Designing a minibinder against RecX

The target is the regulatory protein RecX from an unclassified Bacteroidota, possibly one domain of it: MDKIIDEKEAIRRLSNICAKQEKSPNDILKKLRTWGFNSNDSKQILEKLQGSNFINDLRFASAYVNDKLKFNKWGKKKLAYMLSQNGIHSSVIADAIDSINQEDYEAIISEELRKKAKTIKSSNKREQEIKLMKFAESRGYEFEICRRLISL

We start from this 80-residue minibinder: MSPERREYVDAMDEFADDLFYAASHARDPRRRRRGLALAARIYSILEHPETLTPADVARLERLARIAEREFGVRPPRRRR

Computed backbone of the complex, before any changes:
């Protein structure tokens, strides 16, 4: 076993890292694995960081949502999936996504769809709409929102 | 970040979007879960594009080959 540091030092370093940037449970577990901690010890360390509020899953999820919506233009379906892959519980994911301003969200979708439509080469309107829906799904946009916006 | 690296990162991000779409439509739950996990791994590597190492790029290329084989998505062309 090539554990690089002990638990006390790991907690000190992780506390400093978390103070500078929000981290997900999976971020912490990954770092602990690189330091040689086994699964059980890693879970215990994670629980201590959570209990000390160095990690707050809602703070992480909110920052993640804001970042990915703003820069990657991801829709709520993709945001939810990717948050789950970061180890965030579904109730926390729902809270973070519910904080999105719906008007701003739909404006982003509308702009992205309009931009994509300009690049689509198609022989008819139906083919264009199919390609737009494929693009929208790849971004994780909700079907009913896109149906409404594309029909305009 | 260099223009070449920016272009590569953008192409891989688009590839991951295509993979996400294809995997979401897989009828088999195991296949669907596997494809979405591949996409998530690609996105995770791309979160810090300024610090991509040669090992990271090799991992991305391996993931792209797996995704192309299993889901039919077209990987981006590499550029120098």
């Amino acid at each position: 076993m090539d554990k690089i540091i002990d638990e006390k030092e790991a907690i000190r370093r992780l506390s400093n890292i978390c103070a500078k940037q929000e981290k997900s449970p999976n971020d912490i577990l990954k770092k602990l694995r690189t330091w040689g901690f086994n699964s059980n010890d890693s879970k215990q360390i994670l629980e201590k960081l959570q209990g000390s509020n160095f990690i707050n899953d809602l703070r992480f999820a909110s920052a993640y949502v804001n970042d990915k919506l703003k820069f990657n233009k991801w829709g709520k379906k993709k945001l939810a999936y990717m948050l789950s892959q970061n180890g965030i519980h579904s109730s926390v994911i729902a809270d973070a996504i519910d904080s999105i301003n719906q008007e701003d969200y739909e404006a982003i979708i509308s702009e992205e769809l309009r931009k994509k439509a300009k690049t689509i080469k198609s022989s008819n309107k139906r083919e264009q709409e199919i390609k737009l829906m494929k693009f929208a799904e790849s971004r994780g946009y909700e079907f009913e929102i896109c149906r409404r916006l594309i029909s305009l | 970040m260099s223009p070449e690296r920016r272009e590569y990162v953008d192409a891989m991000d688009e590839f991951a979007d295509d993979l996400f779409y294809a995997a979401s439509h897989a009828r088999d739950p195991r296949r669907r879960r596997r494809g979405l996990a591949l996409a998530a791994r690609i996105y995770s590597i791309l979160e810090h594009p300024e610090t991509l190492t040669p090992a990271d790029v090799a991992r991305l290329e391996r993931l792209a080959r797996i995704a192309e084989r299993e889901f039919g998505v077209r990987p981006p062309r590499r550029r120098r």

The site is mostly helical and rich in basic side chains. From the binder's first helix, D17 pairs with target K78 and R139, F20 rests against K78 and Y81, Y21 lies along K134, E137 and S138, and H25 hydrogen-bonds to E137. From its second helix, L36 meets target Y81, A40 sits against M82 and Q85, Y43 touches W74, K78 and M82, and E47 pairs with K68.

Every structure and outcome here is computed, judged at the interface of a predicted complex, and none is measured. Each round makes its substitutions in the best design so far, which we call the reference.

Round 1. We begin with S44Q, in the binder's second helix, and computed binding goes up sharply. The serine only grazes target K30, while the longer glutamine also brushes M82 and Q85. It may fill some space at the edge of the interface, but such light contacts do not explain so large a gain. S44Q enters the reference.

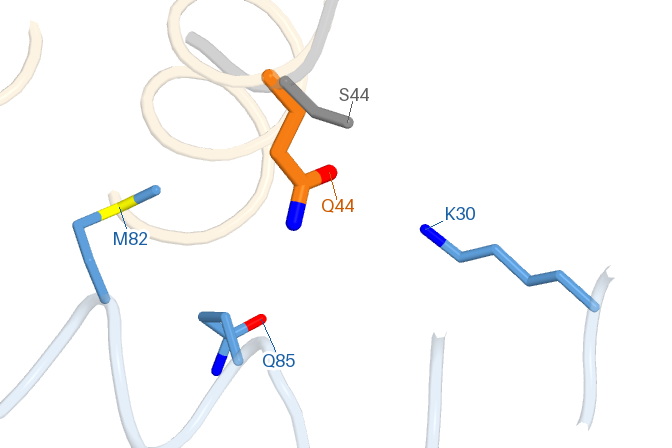
S44Q with target K30, M82 and Q85, showing the old side chain in gray, the new one in orange and target residues in blue. Only one of the repeated predictions is pictured each time, with dashes for its possible hydrogen bonds; the text counts only contacts that most of the models share.

Round 2. A37Q, also in the second helix, leaves the prediction about where it was. Alanine and glutamine both make a backbone hydrogen bond with target Y81, and the longer side chain adds no new contact. The reference keeps its alanine.

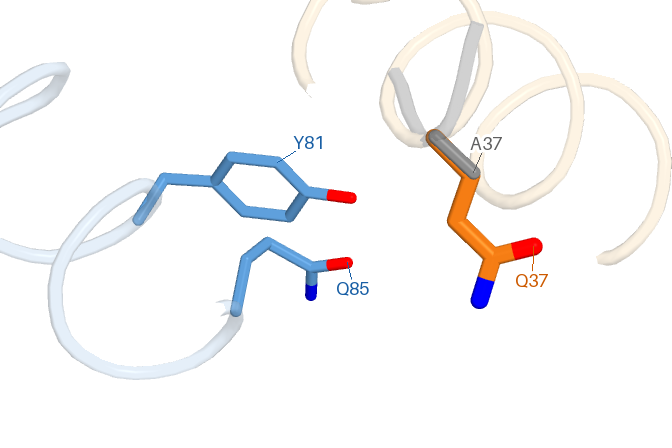
A37Q with target Y81 and Q85.

Round 3. Y43F is predicted to destabilize the complex severely. This second-helix ring still lies against target W74, K78 and M82, but without its hydroxyl it loses the hydrogen bond to K78. Since the hydroxyl is the only chemical difference, we can infer that this polar contact matters a great deal. Y43 stays.

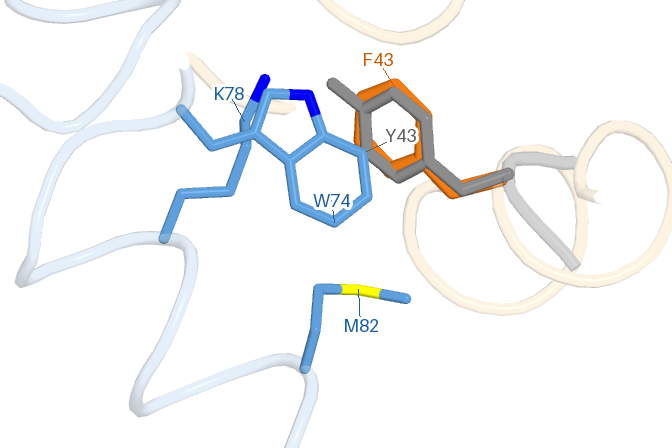
Y43F with target W74, K78 and M82.

Round 4. With Q44E, the design comes out behind in the prediction. Glutamate forms a salt bridge with target K30, but also sits close to the negative charge of target D27. Elsewhere, binder F20 gains contact with M82, while A37 loses its backbone hydrogen bond to Y81. Repulsion and that small rearrangement may outweigh the new ion pair, so we keep the neutral glutamine.

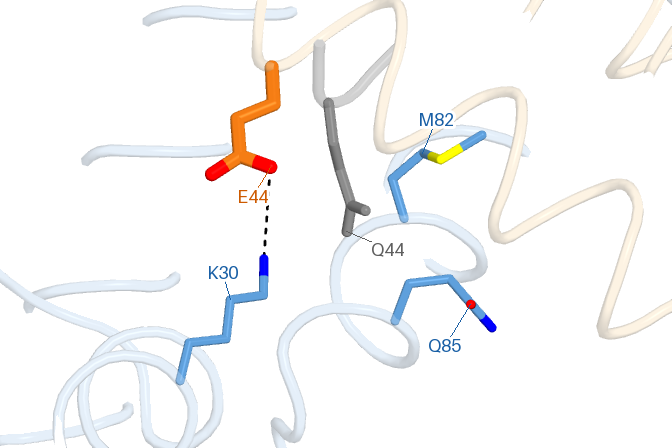
Q44E with target K30, M82 and Q85.

Round 5. E47F makes the design far less likely to bind, by the model. In the reference, this second-helix glutamate lies against target K68 and forms a salt bridge with it. With phenylalanine, the binder cannot be placed reliably, so we have no new contacts to read. Losing a charged partner for the lysine is a plausible cause, and E47 remains.

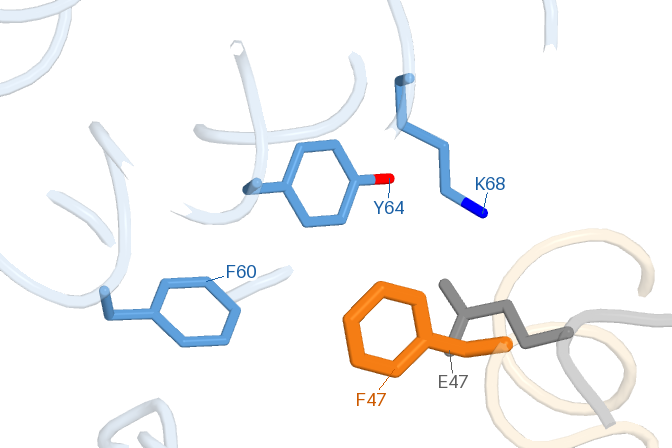
E47F with target F60, Y64 and K68.

Round 6. Over in the first helix, Y21F underperforms in silico. Phenylalanine covers the same target residues as tyrosine: K134, E137 and S138. The change appears a helical turn away, where binder D17 loses its salt bridge to R139. The hydroxyl may help this helix settle into position, although the contacts do not show how. We keep the tyrosine.

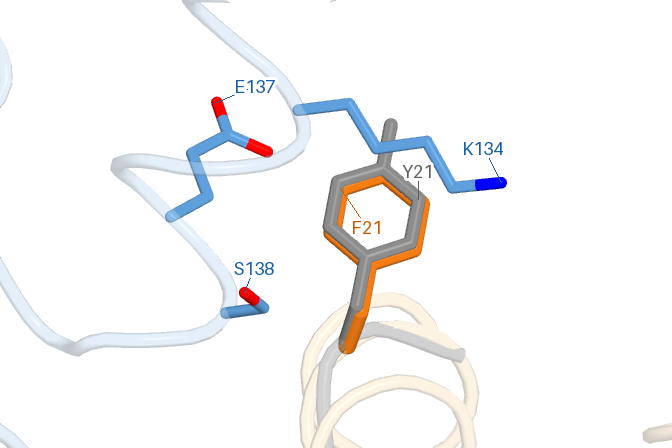
Y21F with target K134, E137 and S138.

Round 7. Next door we try F20V, and computed binding falls steeply. The reference's phenylalanine rests against target K78, whose long hydrocarbon stem offers a surface for a ring. With valine, the model finds no dependable arrangement of the complex. A short, branched side chain probably cannot cover that surface, and it is also less suited to a helix. F20 is retained.

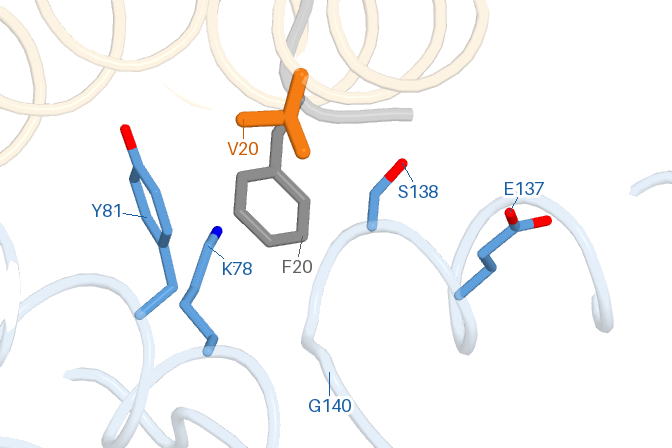
F20V with target K78, Y81, E137, S138 and G140.

Round 8. The pair S24Q+A37Q outperforms the reference in silico. In the first helix, S24 has no lasting contact with the target, whereas glutamine reaches far enough to hydrogen-bond to the backbone of E137. Position 37 simply keeps its backbone bond to Y81. Because A37Q alone made no difference in round 2, S24Q is the likely source of the gain. Both substitutions are carried forward.

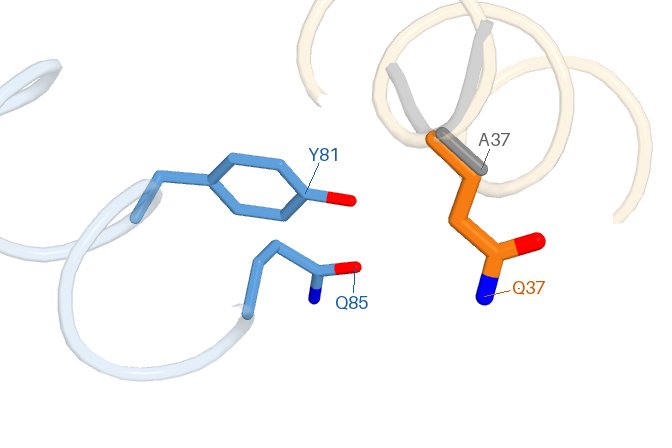
A37Q, one of this round's two substitutions, with target Y81 and Q85.

Round 9. R33E, in the second helix, is predicted to stabilize the complex. Arginine makes only glancing contact with target Y81, but glutamate lies against that tyrosine and hydrogen-bonds to it. A carboxylate is a good acceptor for a tyrosine hydroxyl, and trading a positive charge for a negative one may also suit this basic site. E33 joins the reference.

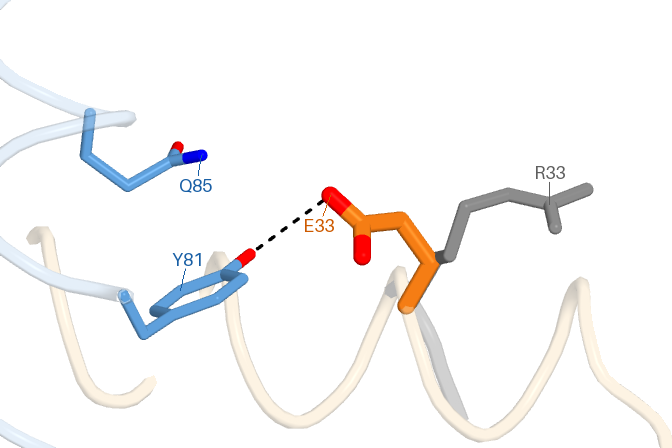
R33E with target Y81 and Q85.

Round 10. With Q24E, computed binding holds roughly level. The binder gives up its hydrogen bond to the backbone of target E137 and gains a salt bridge with K77. One polar interaction seems to compensate for the other, so this position has more than one workable partner. The reference keeps Q24.

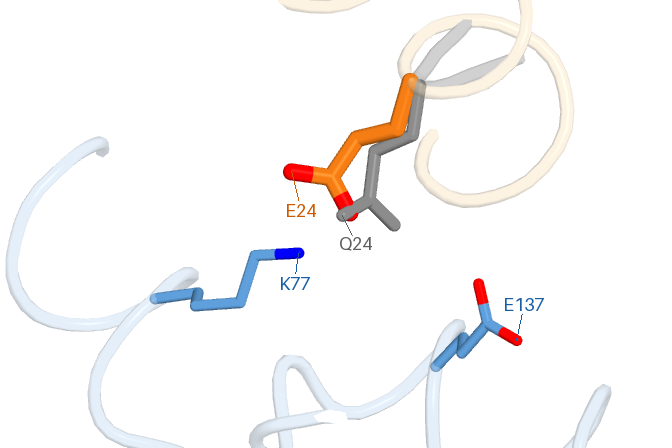
Q24E with target K77 and E137.

Round 11. Q37E neither leads nor trails in the prediction. The backbone hydrogen bond with target Y81 persists, and the new charge finds no partner. Adding an acid near a basic site is evidently not enough by itself. We stay with glutamine.

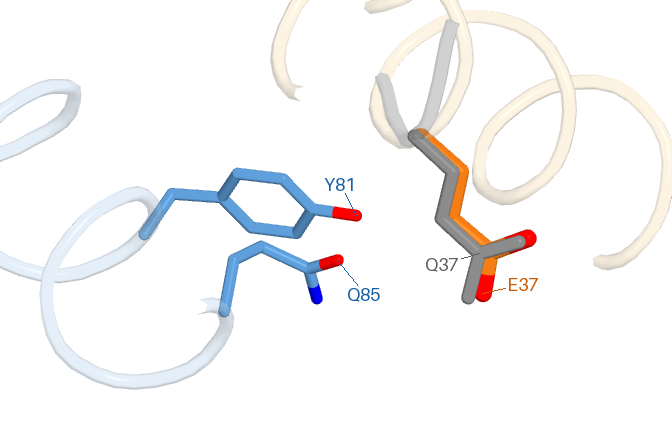
Q37E with target Y81 and Q85.

Round 12. E47Y comes out far behind in the prediction. In the current reference, the glutamate hydrogen-bonds to target Y64 and lies against K68. Tyrosine keeps the K68 contact but loses the bond to Y64, and a new contact between binder F20 and target M82 does not make up for it. Together with round 5, this suggests that a carboxylate suits the spot much better than an aromatic ring, even one with a hydroxyl. E47 stays.

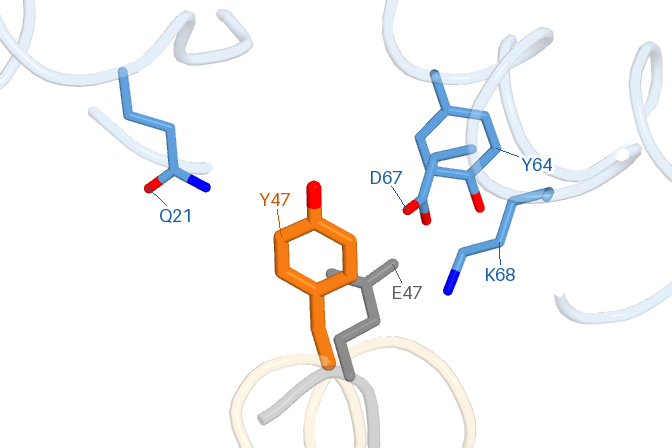
E47Y with target Q21, Y64, D67 and K68.

Round 13. Q37A restores the original residue, and the design is about as likely to bind, by the model. Alanine, glutamine and glutamate all keep the backbone hydrogen bond with target Y81, which fits their similar outcomes. This reversal also supports crediting S24Q for the gain in round 8. The reference is unchanged, with Q37.

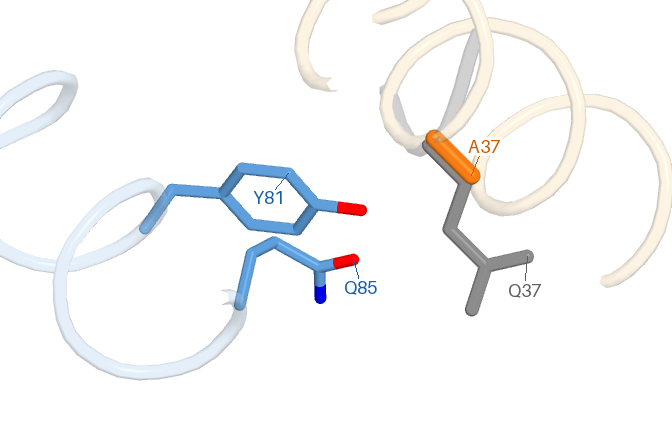
Q37A with target Y81 and Q85.

Round 14. After L36R, in the second helix, computed binding goes down a long way. Arginine touches target Y81 just as leucine does, while binder F20 gains contact with Y81 and H25 with E137. These contacts do not explain the loss. One possibility is that a positive charge fares poorly where a compact hydrophobic side chain sat against the ring. We keep L36.

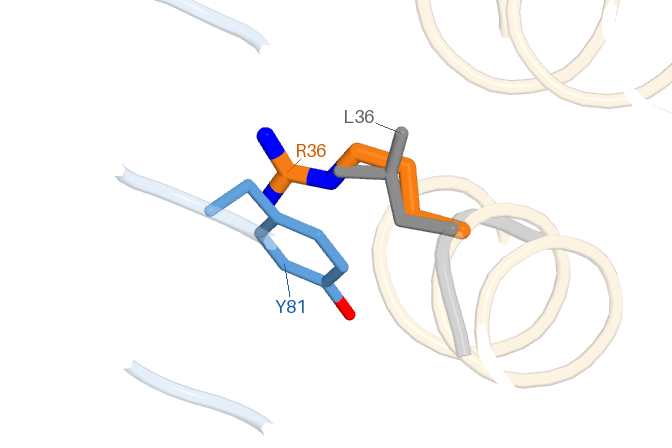
L36R with target Y81.

Round 15. D17N, in the first helix, performs about the same in silico. Aspartate forms salt bridges with target K78 and R139, whereas asparagine hydrogen-bonds to K78 and rests against S138. So the charge appears dispensable when a polar group of similar size still engages the lysine. It also suggests that the lost R139 pairing may not be the whole story in round 6. D17 remains.

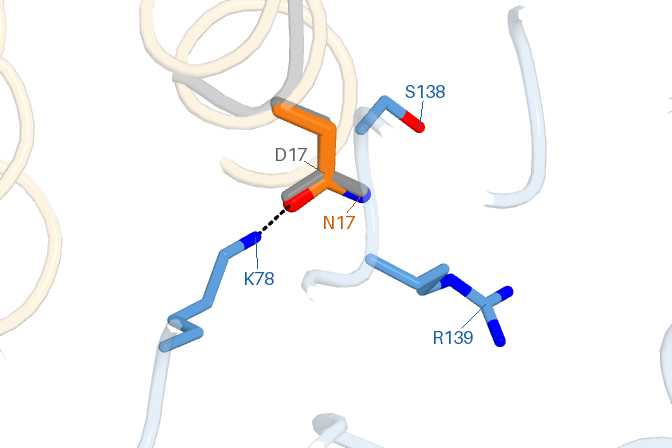
D17N with target K78, S138 and R139.

Round 16. H25R has no clear effect on the predicted stability of the complex. At this first-helix position, a hydrogen bond to target E137 becomes a salt bridge with the same residue. The extra attraction may be offset by the cost of ordering a long, flexible side chain. The reference retains histidine.

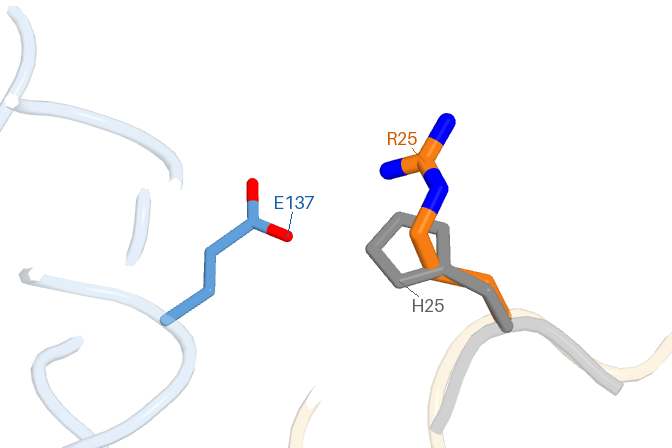
H25R with target E137.

Round 17. Q24K underperforms badly in silico. The hydrogen bond to the backbone of target E137 disappears, and the lysine places its positive charge near target K77. Binder H25 gains some contact with E137, to little apparent benefit. Since glutamate here pairs with K77 and is tolerated, repulsion from that residue is a likely part of the penalty. Q24 stays.

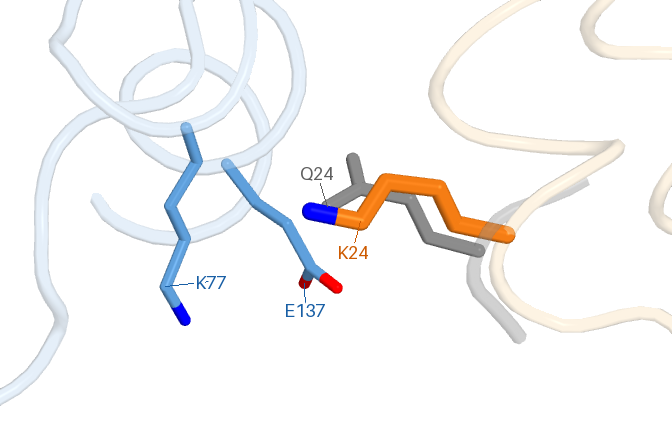
Q24K with target K77 and E137.

Round 18. Q24F is predicted to destabilize the complex. The ring cannot make glutamine's hydrogen bond to the target's E137 backbone, and it only skims K77. The loss is smaller than with lysine, consistent with giving up a polar contact without adding repulsion. We keep glutamine.

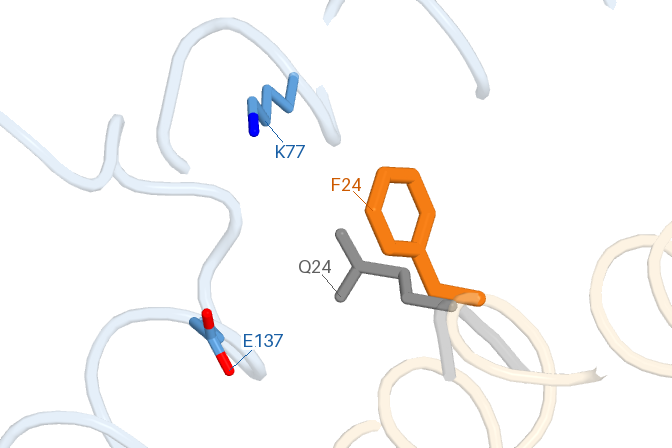
Q24F with target K77 and E137.

The best design overall is the reference from round 9, carrying S24Q+R33E+A37Q+S44Q. It comes out far ahead of the start in the prediction, and its interface is modelled with confidence.

Here is its sequence: MSPERREYVDAMDEFADDLFYAAQHARDPRRRERGLQLAARIYQILEHPETLTPADVARLERLARIAEREFGVRPPRRRR

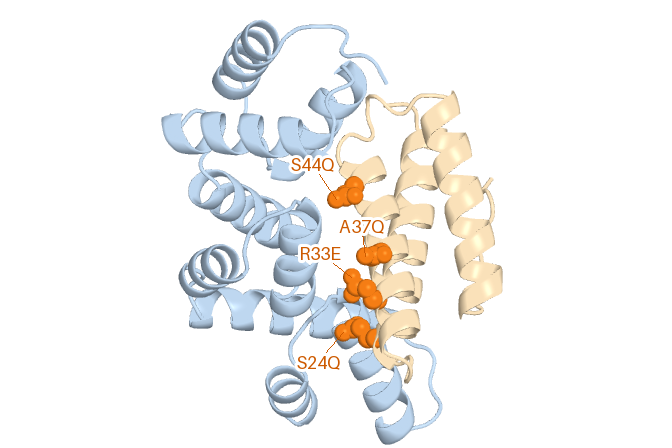
The whole final complex, with the target in pale blue, the binder in pale orange and the side chains that differ from the start as orange spheres.

So what does RecX want from a binder? The predictions favor a central patch of rings and hydrophobic side chains: phenylalanine at binder position 20 against target K78, leucine at 36 against Y81, and tyrosine at 43 against W74, K78 and M82, its hydroxyl bonded to K78. They also prefer tyrosine to phenylalanine at 21, along target K134, E137 and S138.

Around that patch, they favor polar side chains matched to their neighbors: glutamate at binder 47 for target Y64 and K68, glutamate at 33 for Y81, and either glutamine at 24 for the E137 backbone or glutamate there for K77. Glutamine is strongly favored over serine at 44, though the reason is unclear. There is more freedom at 17, which takes aspartate or asparagine, at 25, which takes histidine or arginine, and at 37, where the contact runs through the backbone.

The predictions argue against shrinking binder F20 to valine, removing either tyrosine hydroxyl, placing an aromatic ring at 24 or 47, and putting a positive charge at 24 or 36. They also disfavor an acid at 44, near target D27: even on this largely basic site, a new negative charge has to suit its immediate surroundings.